# An antibody interface with an HMA domain

A tyrosine sits between an isoleucine and a proline in a loop of the target, an HMA domain-containing protein from Mycoplasmatota. Around it lie exposed backbone, a second tyrosine and helices bearing both nonpolar and charged side chains. The binder facing this site is an antibody Fv.

Target sequence: MSTVYLRCKGIYPAGCVTAIEHVLYRQGITHFEYDVANKHAKVVFDENIVTVDQMLKKIREIGYDAEVAGLDEKDEW

Starting design: VH: QVQLQQSGAELVKPGASVKLSCKASGYDITEGIIQWVKQRPGQGLEWIGEIVPALDLTNYNQKFKGKATLTVDTSSSTAYMQLSSLTSEDSAVYYCANVGPDSIYWGQGTTLTVSS VL: DVVMTQTPLSLPVSLGDQASISCRSSQSVEDSNGDTYLHWYLQKPGQSPKLLIYKVSNRFSGVPDRFSGSGSGTDFTLKISRVEAEDLGVYFCSQTLELPVTFGGGTKLEIK

Modelled complex:
């Protein structure tokens, strides 16, 4: 399991978080959590199911834009 | 070329409903967000809401919940806005707009006149 | 809702003049990363609005360099260095950080 932090960018960031959550769960992520204070999304995923590049590509395909704000290579339970 | 072609002018009576259309061409309608905006004569612009066609996901301005319903038919590349329980306050030009990561393009507008 | 207030409401000019339009937001439209989601549109007579400037100062594709945007916090300015006839119409500012998206009341640029 890996963690990436994504932040919305582009011209229209409003509504982006909800759309990202929907599309990323369809791509098979494990967990999504939005940090309102830092304006970024924590995404927990299995790198054998979906890659960060696939996430970012799909987000742009549906009309939004996002970028990596941070990457955590390990999540301990 | 991204183009949005909106339906023609409508003249309707109070209490009726109307369904306005916004046909996309020059791009795949699922590659963007369709927003709807109201402009009354001599007044500014009001954001009604949006639909994300790829997700069939809607967001509404609270002022227009219950008034406007946004839908999309991806097979015909057409977005729709239904306005219900029309009053004279609904008389306006209504725009649809395509919003992408780096761009915004507007349709030509549809004039709605609600007259008793 | 974020309230966007434009001044002046009407701006009469002669061709070749510099024009300056002000927009104020009721709260910051800057995100935690320093990006500011304040945009400018021009609506020419009989047309739909068109994007001119996004994120304070970035000219949209095809927009002449006589248009420039500036500002920070809650105070923003659109400037036109030499007004041409094609620049006449109504200018709107807009914010896209918070839903609902909101617009200023407009500034009409017109010939004296």

All structures here are generated by a model, and all effects on binding are predicted from them, not measured. Binder residues are marked VH or VL, and unmarked residues are the target's. Numbering runs sequentially along each chain. Each variant is compared with the working design, the best one up to that point.

## The VH loops, the helices and the Gly63 turn

Q: Do VH A54V and VH L57Q together compromise binding?

A: Yes, predicted binding is weaker. VH Val54 keeps alanine's contacts with Arg26 and Ile62. VH Leu57, however, lies against Thr18, Ala19 and His22, while glutamine only grazes Thr18. Uncovering that helix may be the cost, though the replacements are not tested separately.

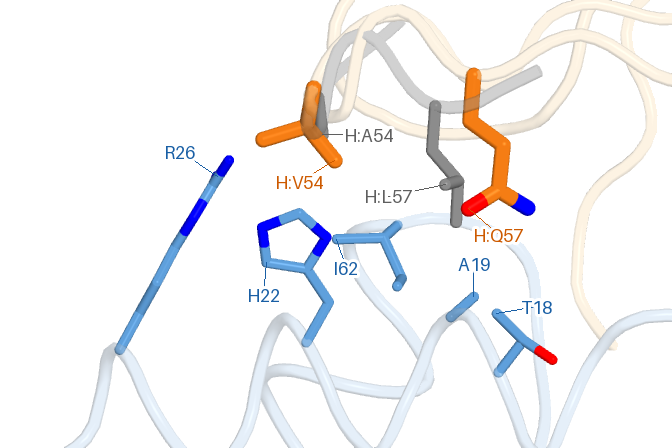
VH A54V and VH L57Q near Ala19, His22, Arg26 and Ile62, with old side chains gray, new ones orange and target residues blue. Throughout, dashed lines are the polar contacts of just the one model drawn; the description keeps to bonds found in a majority of the models.

Q: How does VH P101K stack up against the working design?

A: Behind it, as modelled. Lysine keeps proline's backbone hydrogen bond to Ile11 but gives up Gly63 and Tyr64. It also brings a positive charge near Arg60, whose salt bridge to VH Asp102 disappears. Repulsion and poorer packing may both contribute.

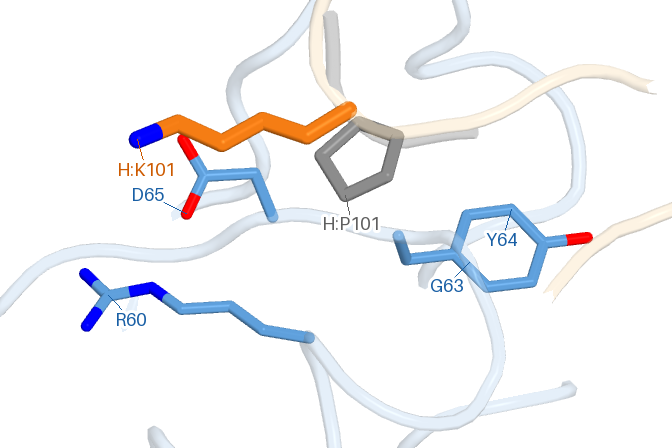
VH P101K beside Arg60, Gly63, Tyr64 and Asp65.

Q: In your view, does VH I33R make the binder stick better?

A: Yes, it improves predicted binding and enters the working design. Isoleucine simply rests on Gly63 and Tyr64. Arginine does that too, and hydrogen-bonds to the backbone of Tyr12 and Gly63. Its long, donor-rich side chain seems well suited to reaching carbonyl oxygens on separate loops.

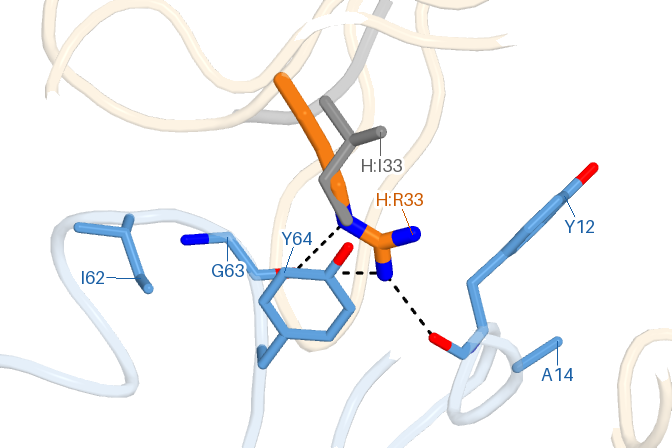
VH I33R among Tyr12, Gly63 and Tyr64.

Q: Does pairing VH P101K with VL L97T improve or worsen binding?

A: It greatly worsens computed binding. Lysine stays against Arg60 and Asp65 but loses proline's Gly63 contact and backbone bond to Ile11, and the Arg60 salt bridge breaks again. VL position 97 only skims Pro13 and Ala14 with either residue, so lysine is the likelier cause, without being isolated here.

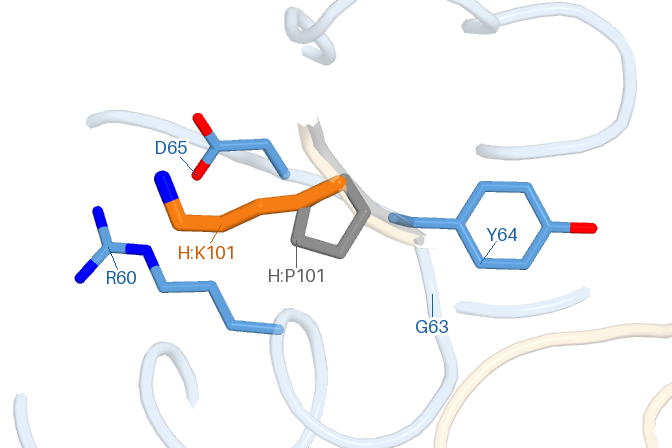
VH P101K with Arg60, Gly63, Tyr64 and Asp65.

Q: How would binding shift with VH P101V?

A: It would be expected to weaken. Valine touches Arg60, Gly63 and Asp65 as proline does, but the backbone bond to Ile11 goes, and VH Arg33 no longer rests on Gly63. Valine's branched side chain may fit this loop's shape less well.

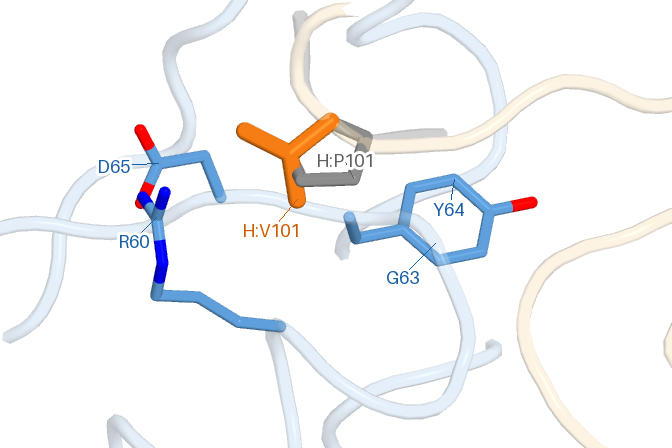
VH P101V facing Arg60, Gly63 and Asp65.

Q: Tell me if VH L55W compromises binding.

A: Yes, severely, in the prediction. Leucine nestles among Ala19, His22, Val23 and Arg26, while tryptophan retains only Val23 and Arg26. The backbone at VH positions 54 and 55 also stops hydrogen-bonding to Arg26. The indole is probably too bulky to sit where leucine does.

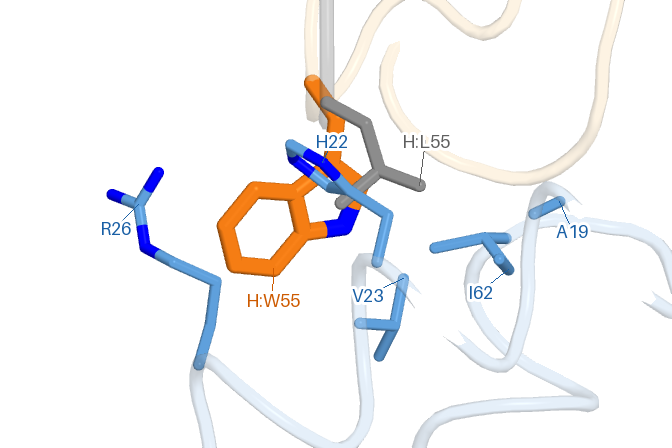
VH L55W against Ala19, His22, Val23 and Arg26.

Q: How does the variant with VH A54P and VH I104L compare with the working design?

A: It is predicted to fall far behind. Proline keeps alanine's backbone bond to Arg26 and adds contact with Ile62. VH Leu104 loses isoleucine's hold on Tyr12, and VH Pro101 its bond to Ile11. Either a stiffened loop or the altered branching beside Tyr12 could be responsible.

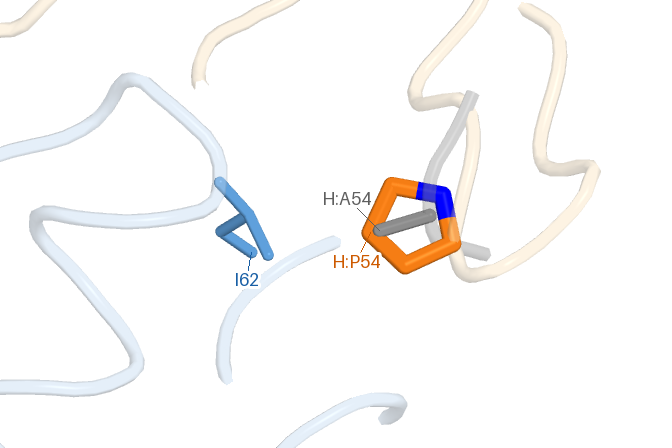
VH A54P next to Ile62.

Q: Does VH P101H make the binder stick better?

A: No, modelled binding stays about where it was, and proline is retained. Of proline's partners histidine keeps only Arg60, and the VH Asp102 salt bridge is lost, while VH Val52 gains Tyr64. The contacts do not clearly explain why histidine is tolerated when valine is not.

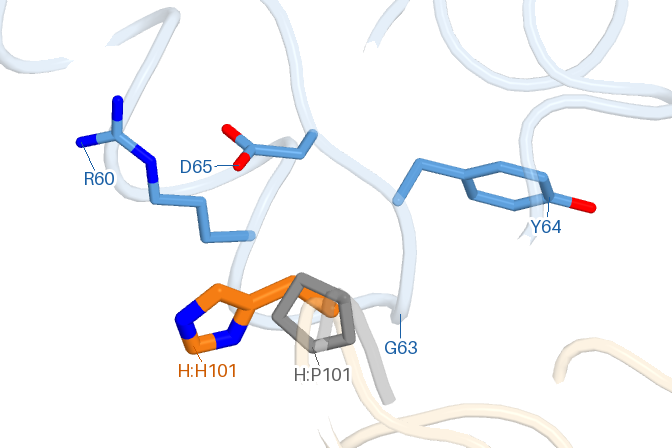
VH P101H near Arg60, Gly63, Tyr64 and Asp65.

Q: Can you tell me whether VH L57F with VH I104L improves or worsens binding?

A: The pair worsens predicted binding. Phenylalanine extends leucine's Ala19 contact to Thr18 and His22, but VH Leu55 lets go of Ala19 and His22, suggesting competition for one surface. As in the earlier variant containing VH I104L, that position leaves Tyr12 and VH Pro101 loses its bond to Ile11. Neither replacement can be blamed alone.

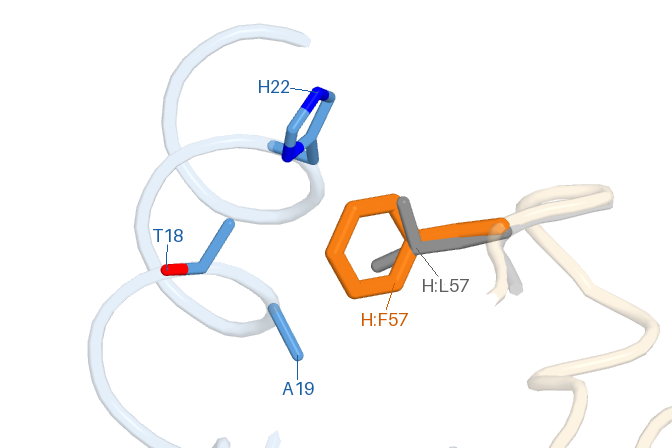
VH L57F over Thr18, Ala19 and His22.

Q: How would binding shift if the binder took on VH L55T and VL E98K?

A: The prediction is that it weakens. Threonine reaches only His22, giving up leucine's contacts with Ala19, Val23 and Arg26. VL position 98 merely brushes Ala14 with either charge. The short, polar threonine is therefore the more plausible cause.

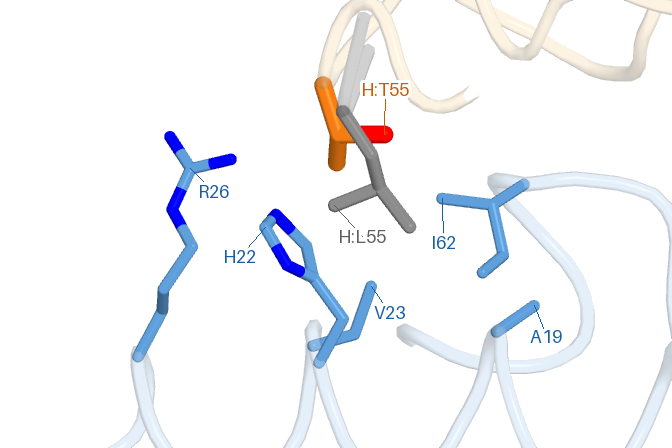
VH L55T beside Ala19, His22, Val23 and Arg26.

Q: Does VH R33E compromise binding?

A: Yes, computed binding drops sharply. Glutamate touches Tyr12 and Tyr64 and hydrogen-bonds to the latter, but arginine's bonds to the Tyr12 and Gly63 backbone vanish. A carboxylate cannot donate hydrogen bonds to carbonyl oxygens, which probably accounts for the loss.

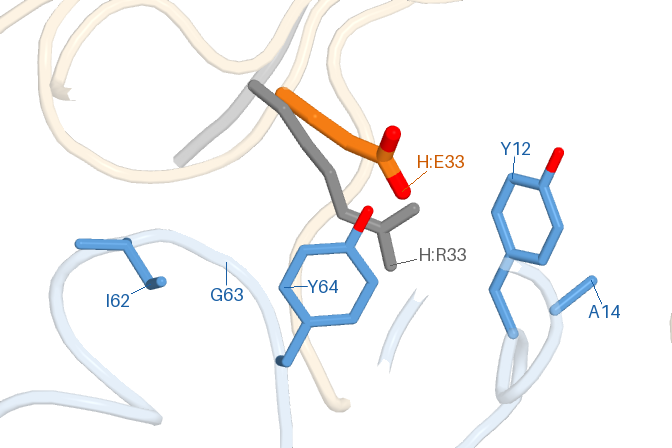
VH R33E among Tyr12, Gly63 and Tyr64.

## The Tyr12 loop and the rim of the site

Q: How do VH D102N and VL T96N together stack up against the working design?

A: Ahead of it in predicted binding, so both are carried forward. VH Asn102 trades aspartate's salt bridge with Arg60 for packing against Ile11 and a hydrogen bond to its backbone. VL Asn96 drops threonine's bond to Ile11, keeps its other contacts and adds a bond to the Ala14 backbone. VH Pro101 also gains a backbone bond to Tyr12. The pair appears to match this loop's polar groups more fully.

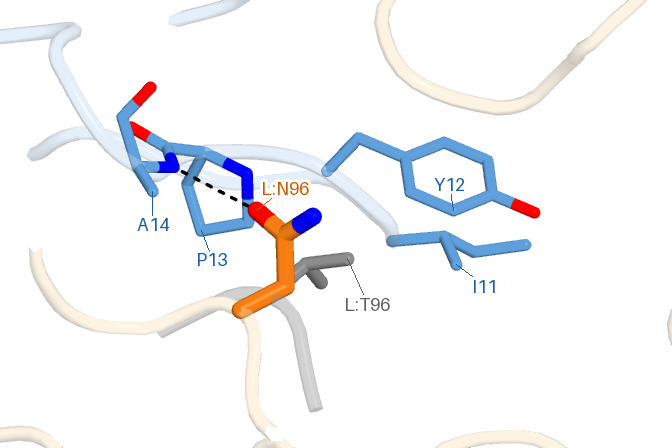
VL T96N alongside Ile11, Tyr12, Pro13 and Ala14.

Q: Would you say VH E31S makes the binder stick better?

A: No, modelled binding is about the same, and glutamate stays. Either side chain only just reaches Glu61, so removing the negative charge presumably relieves little repulsion.

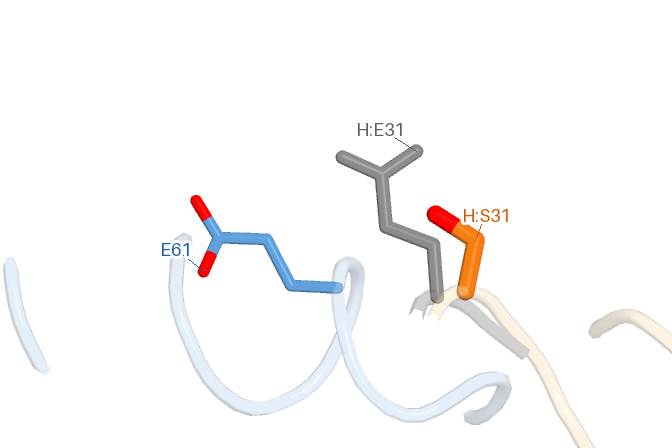
VH E31S near Glu61.

Q: Does combining VL Y37S and VL L99F improve or worsen binding?

A: It improves predicted binding, and both join the working design. VL Tyr37 leans on Pro13, which serine hardly reaches. Phenylalanine covers Ala14 and Gly15 as leucine does. Elsewhere, VL Tyr41 gains a hydrogen bond to Tyr12 and VL Ser32 meets Arg7, while VL Lys55 loses its bond to Gly10. A flat ring may suit these small residues, or serine may let VL settle differently; the credit cannot be divided.

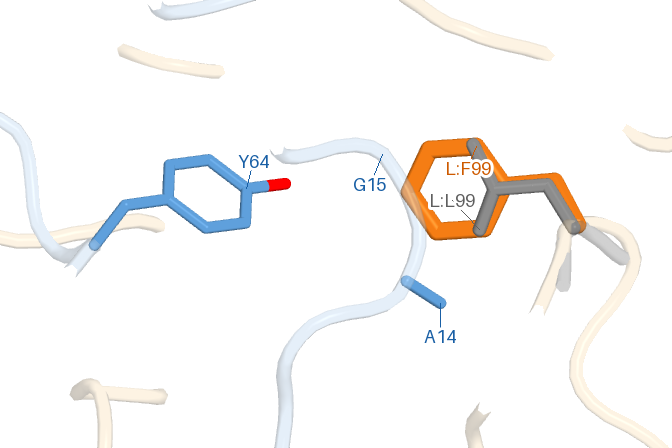
VL L99F with Ala14, Gly15 and Tyr64.

Q: How would binding shift with VL N33S and VL F99W?

A: Little shift is predicted, and neither is adopted. Serine forfeits asparagine's hydrogen bond to Arg7. Tryptophan keeps the ring contact with Ala14 and Gly15 and adds a bond to the Ala14 backbone. The effects may cancel, or both may be small.

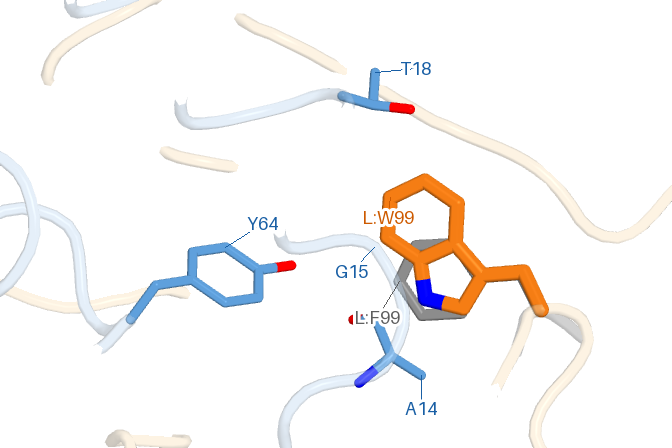
VL F99W by Ala14, Gly15, Thr18 and Tyr64.

Q: Tell me if VL S32A compromises binding.

A: No, computed binding is intact, though with no clear gain serine remains. Alanine sits against Arg7 and Lys39 just as serine does, which suggests that the hydroxyl contributes little.

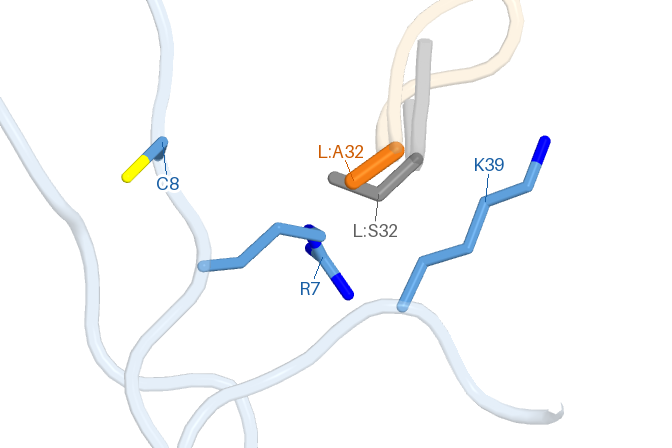
VL S32A beside Arg7, Cys8 and Lys39.

## Around Tyr64

Q: How does VH V52W stack up against the working design?

A: Behind it, by prediction. Valine scarcely meets Ile62, whereas tryptophan reaches Ala19 and Tyr64 and hydrogen-bonds to the tyrosine. However, VH Leu57 loses Ala19. Crowding may outweigh the new contacts.

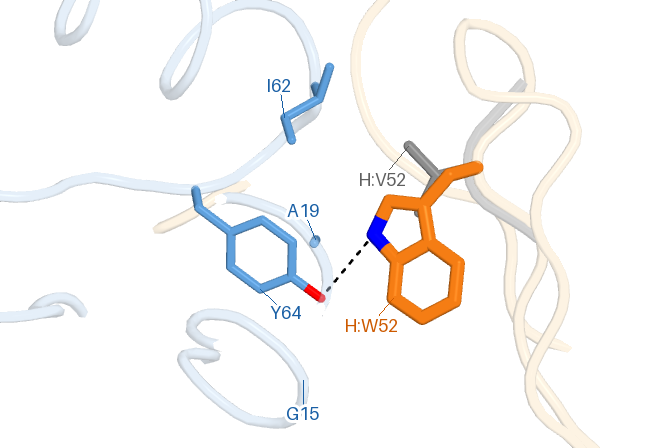
VH V52W among Gly15, Ala19, Ile62 and Tyr64.

Q: Do VH R33I and VL F99L, both returns to starting residues, make the binder stick better?

A: No, predicted binding is much worse. Isoleucine touches Tyr12, Gly63 and Tyr64 but cannot make arginine's hydrogen bonds, and leucine exchanges Gly15 for Tyr12. Backbone bonds from VH Gly32 to Glu61 and VH Pro101 to Tyr12 also go. New bonds to Tyr12 from VH Gln35 and VH Glu50 do not appear to compensate. The earlier single replacements point to the missing arginine as at least part of the cause.

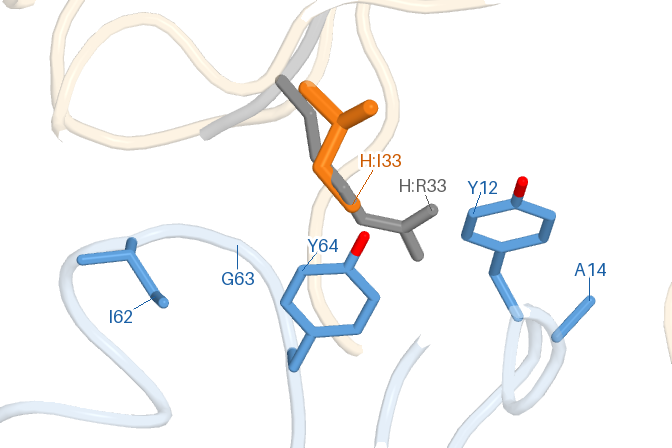
VH R33I near Tyr12, Ala14, Gly63 and Tyr64.

## The whole interface

The best design overall carries VH I33R, VH D102N, VL Y37S, VL T96N and VL L99F. It is predicted to bind far better than the starting design, and its interface is modelled with confidence.

Final design: VH: QVQLQQSGAELVKPGASVKLSCKASGYDITEGRIQWVKQRPGQGLEWIGEIVPALDLTNYNQKFKGKATLTVDTSSSTAYMQLSSLTSEDSAVYYCANVGPNSIYWGQGTTLTVSS VL: DVVMTQTPLSLPVSLGDQASISCRSSQSVEDSNGDTSLHWYLQKPGQSPKLLIYKVSNRFSGVPDRFSGSGSGTDFTLKISRVEAEDLGVYFCSQNLEFPVTFGGGTKLEIK

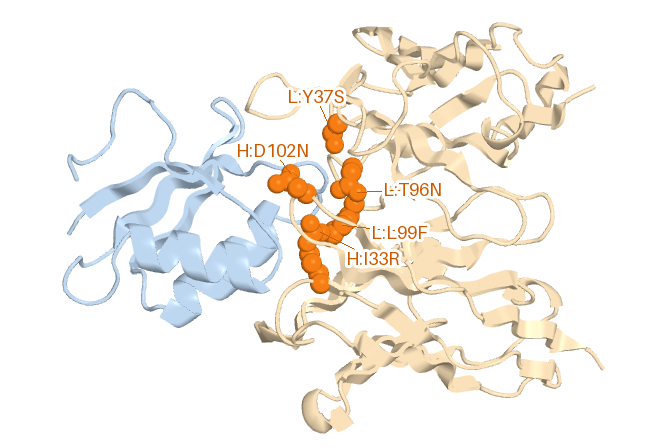
The final complex, with the target pale blue, the binder pale orange and side chains that differ from the start as orange spheres.

The predictions favor a binder that hydrogen-bonds to the target's exposed loop backbone. The clearest case is arginine at VH 33, which bridges Tyr12 and Gly63 and outperforms both isoleucine and glutamate. Asparagines at VH 102 and VL 96, favored as a pair, engage the backbone of Ile11 and Ala14.

Around these bonds, the predictions favor closely fitted packing: leucines at VH 55 and 57 on the helix, a small residue at VH 52, isoleucine at VH 104 beside Tyr12, and a ring at VL 99 combined with serine at VL 37. The evidence for VH 57 and 104 comes only from paired replacements. Proline suits VH 101, with histidine tolerated, while VH 31 and VL 32 accept smaller side chains.

The choices to avoid, on these predictions, are a negative charge at VH 33, tryptophan at VH 52 or 55, lysine or valine at VH 101, and probably polar substitutes for the leucines that face the helix.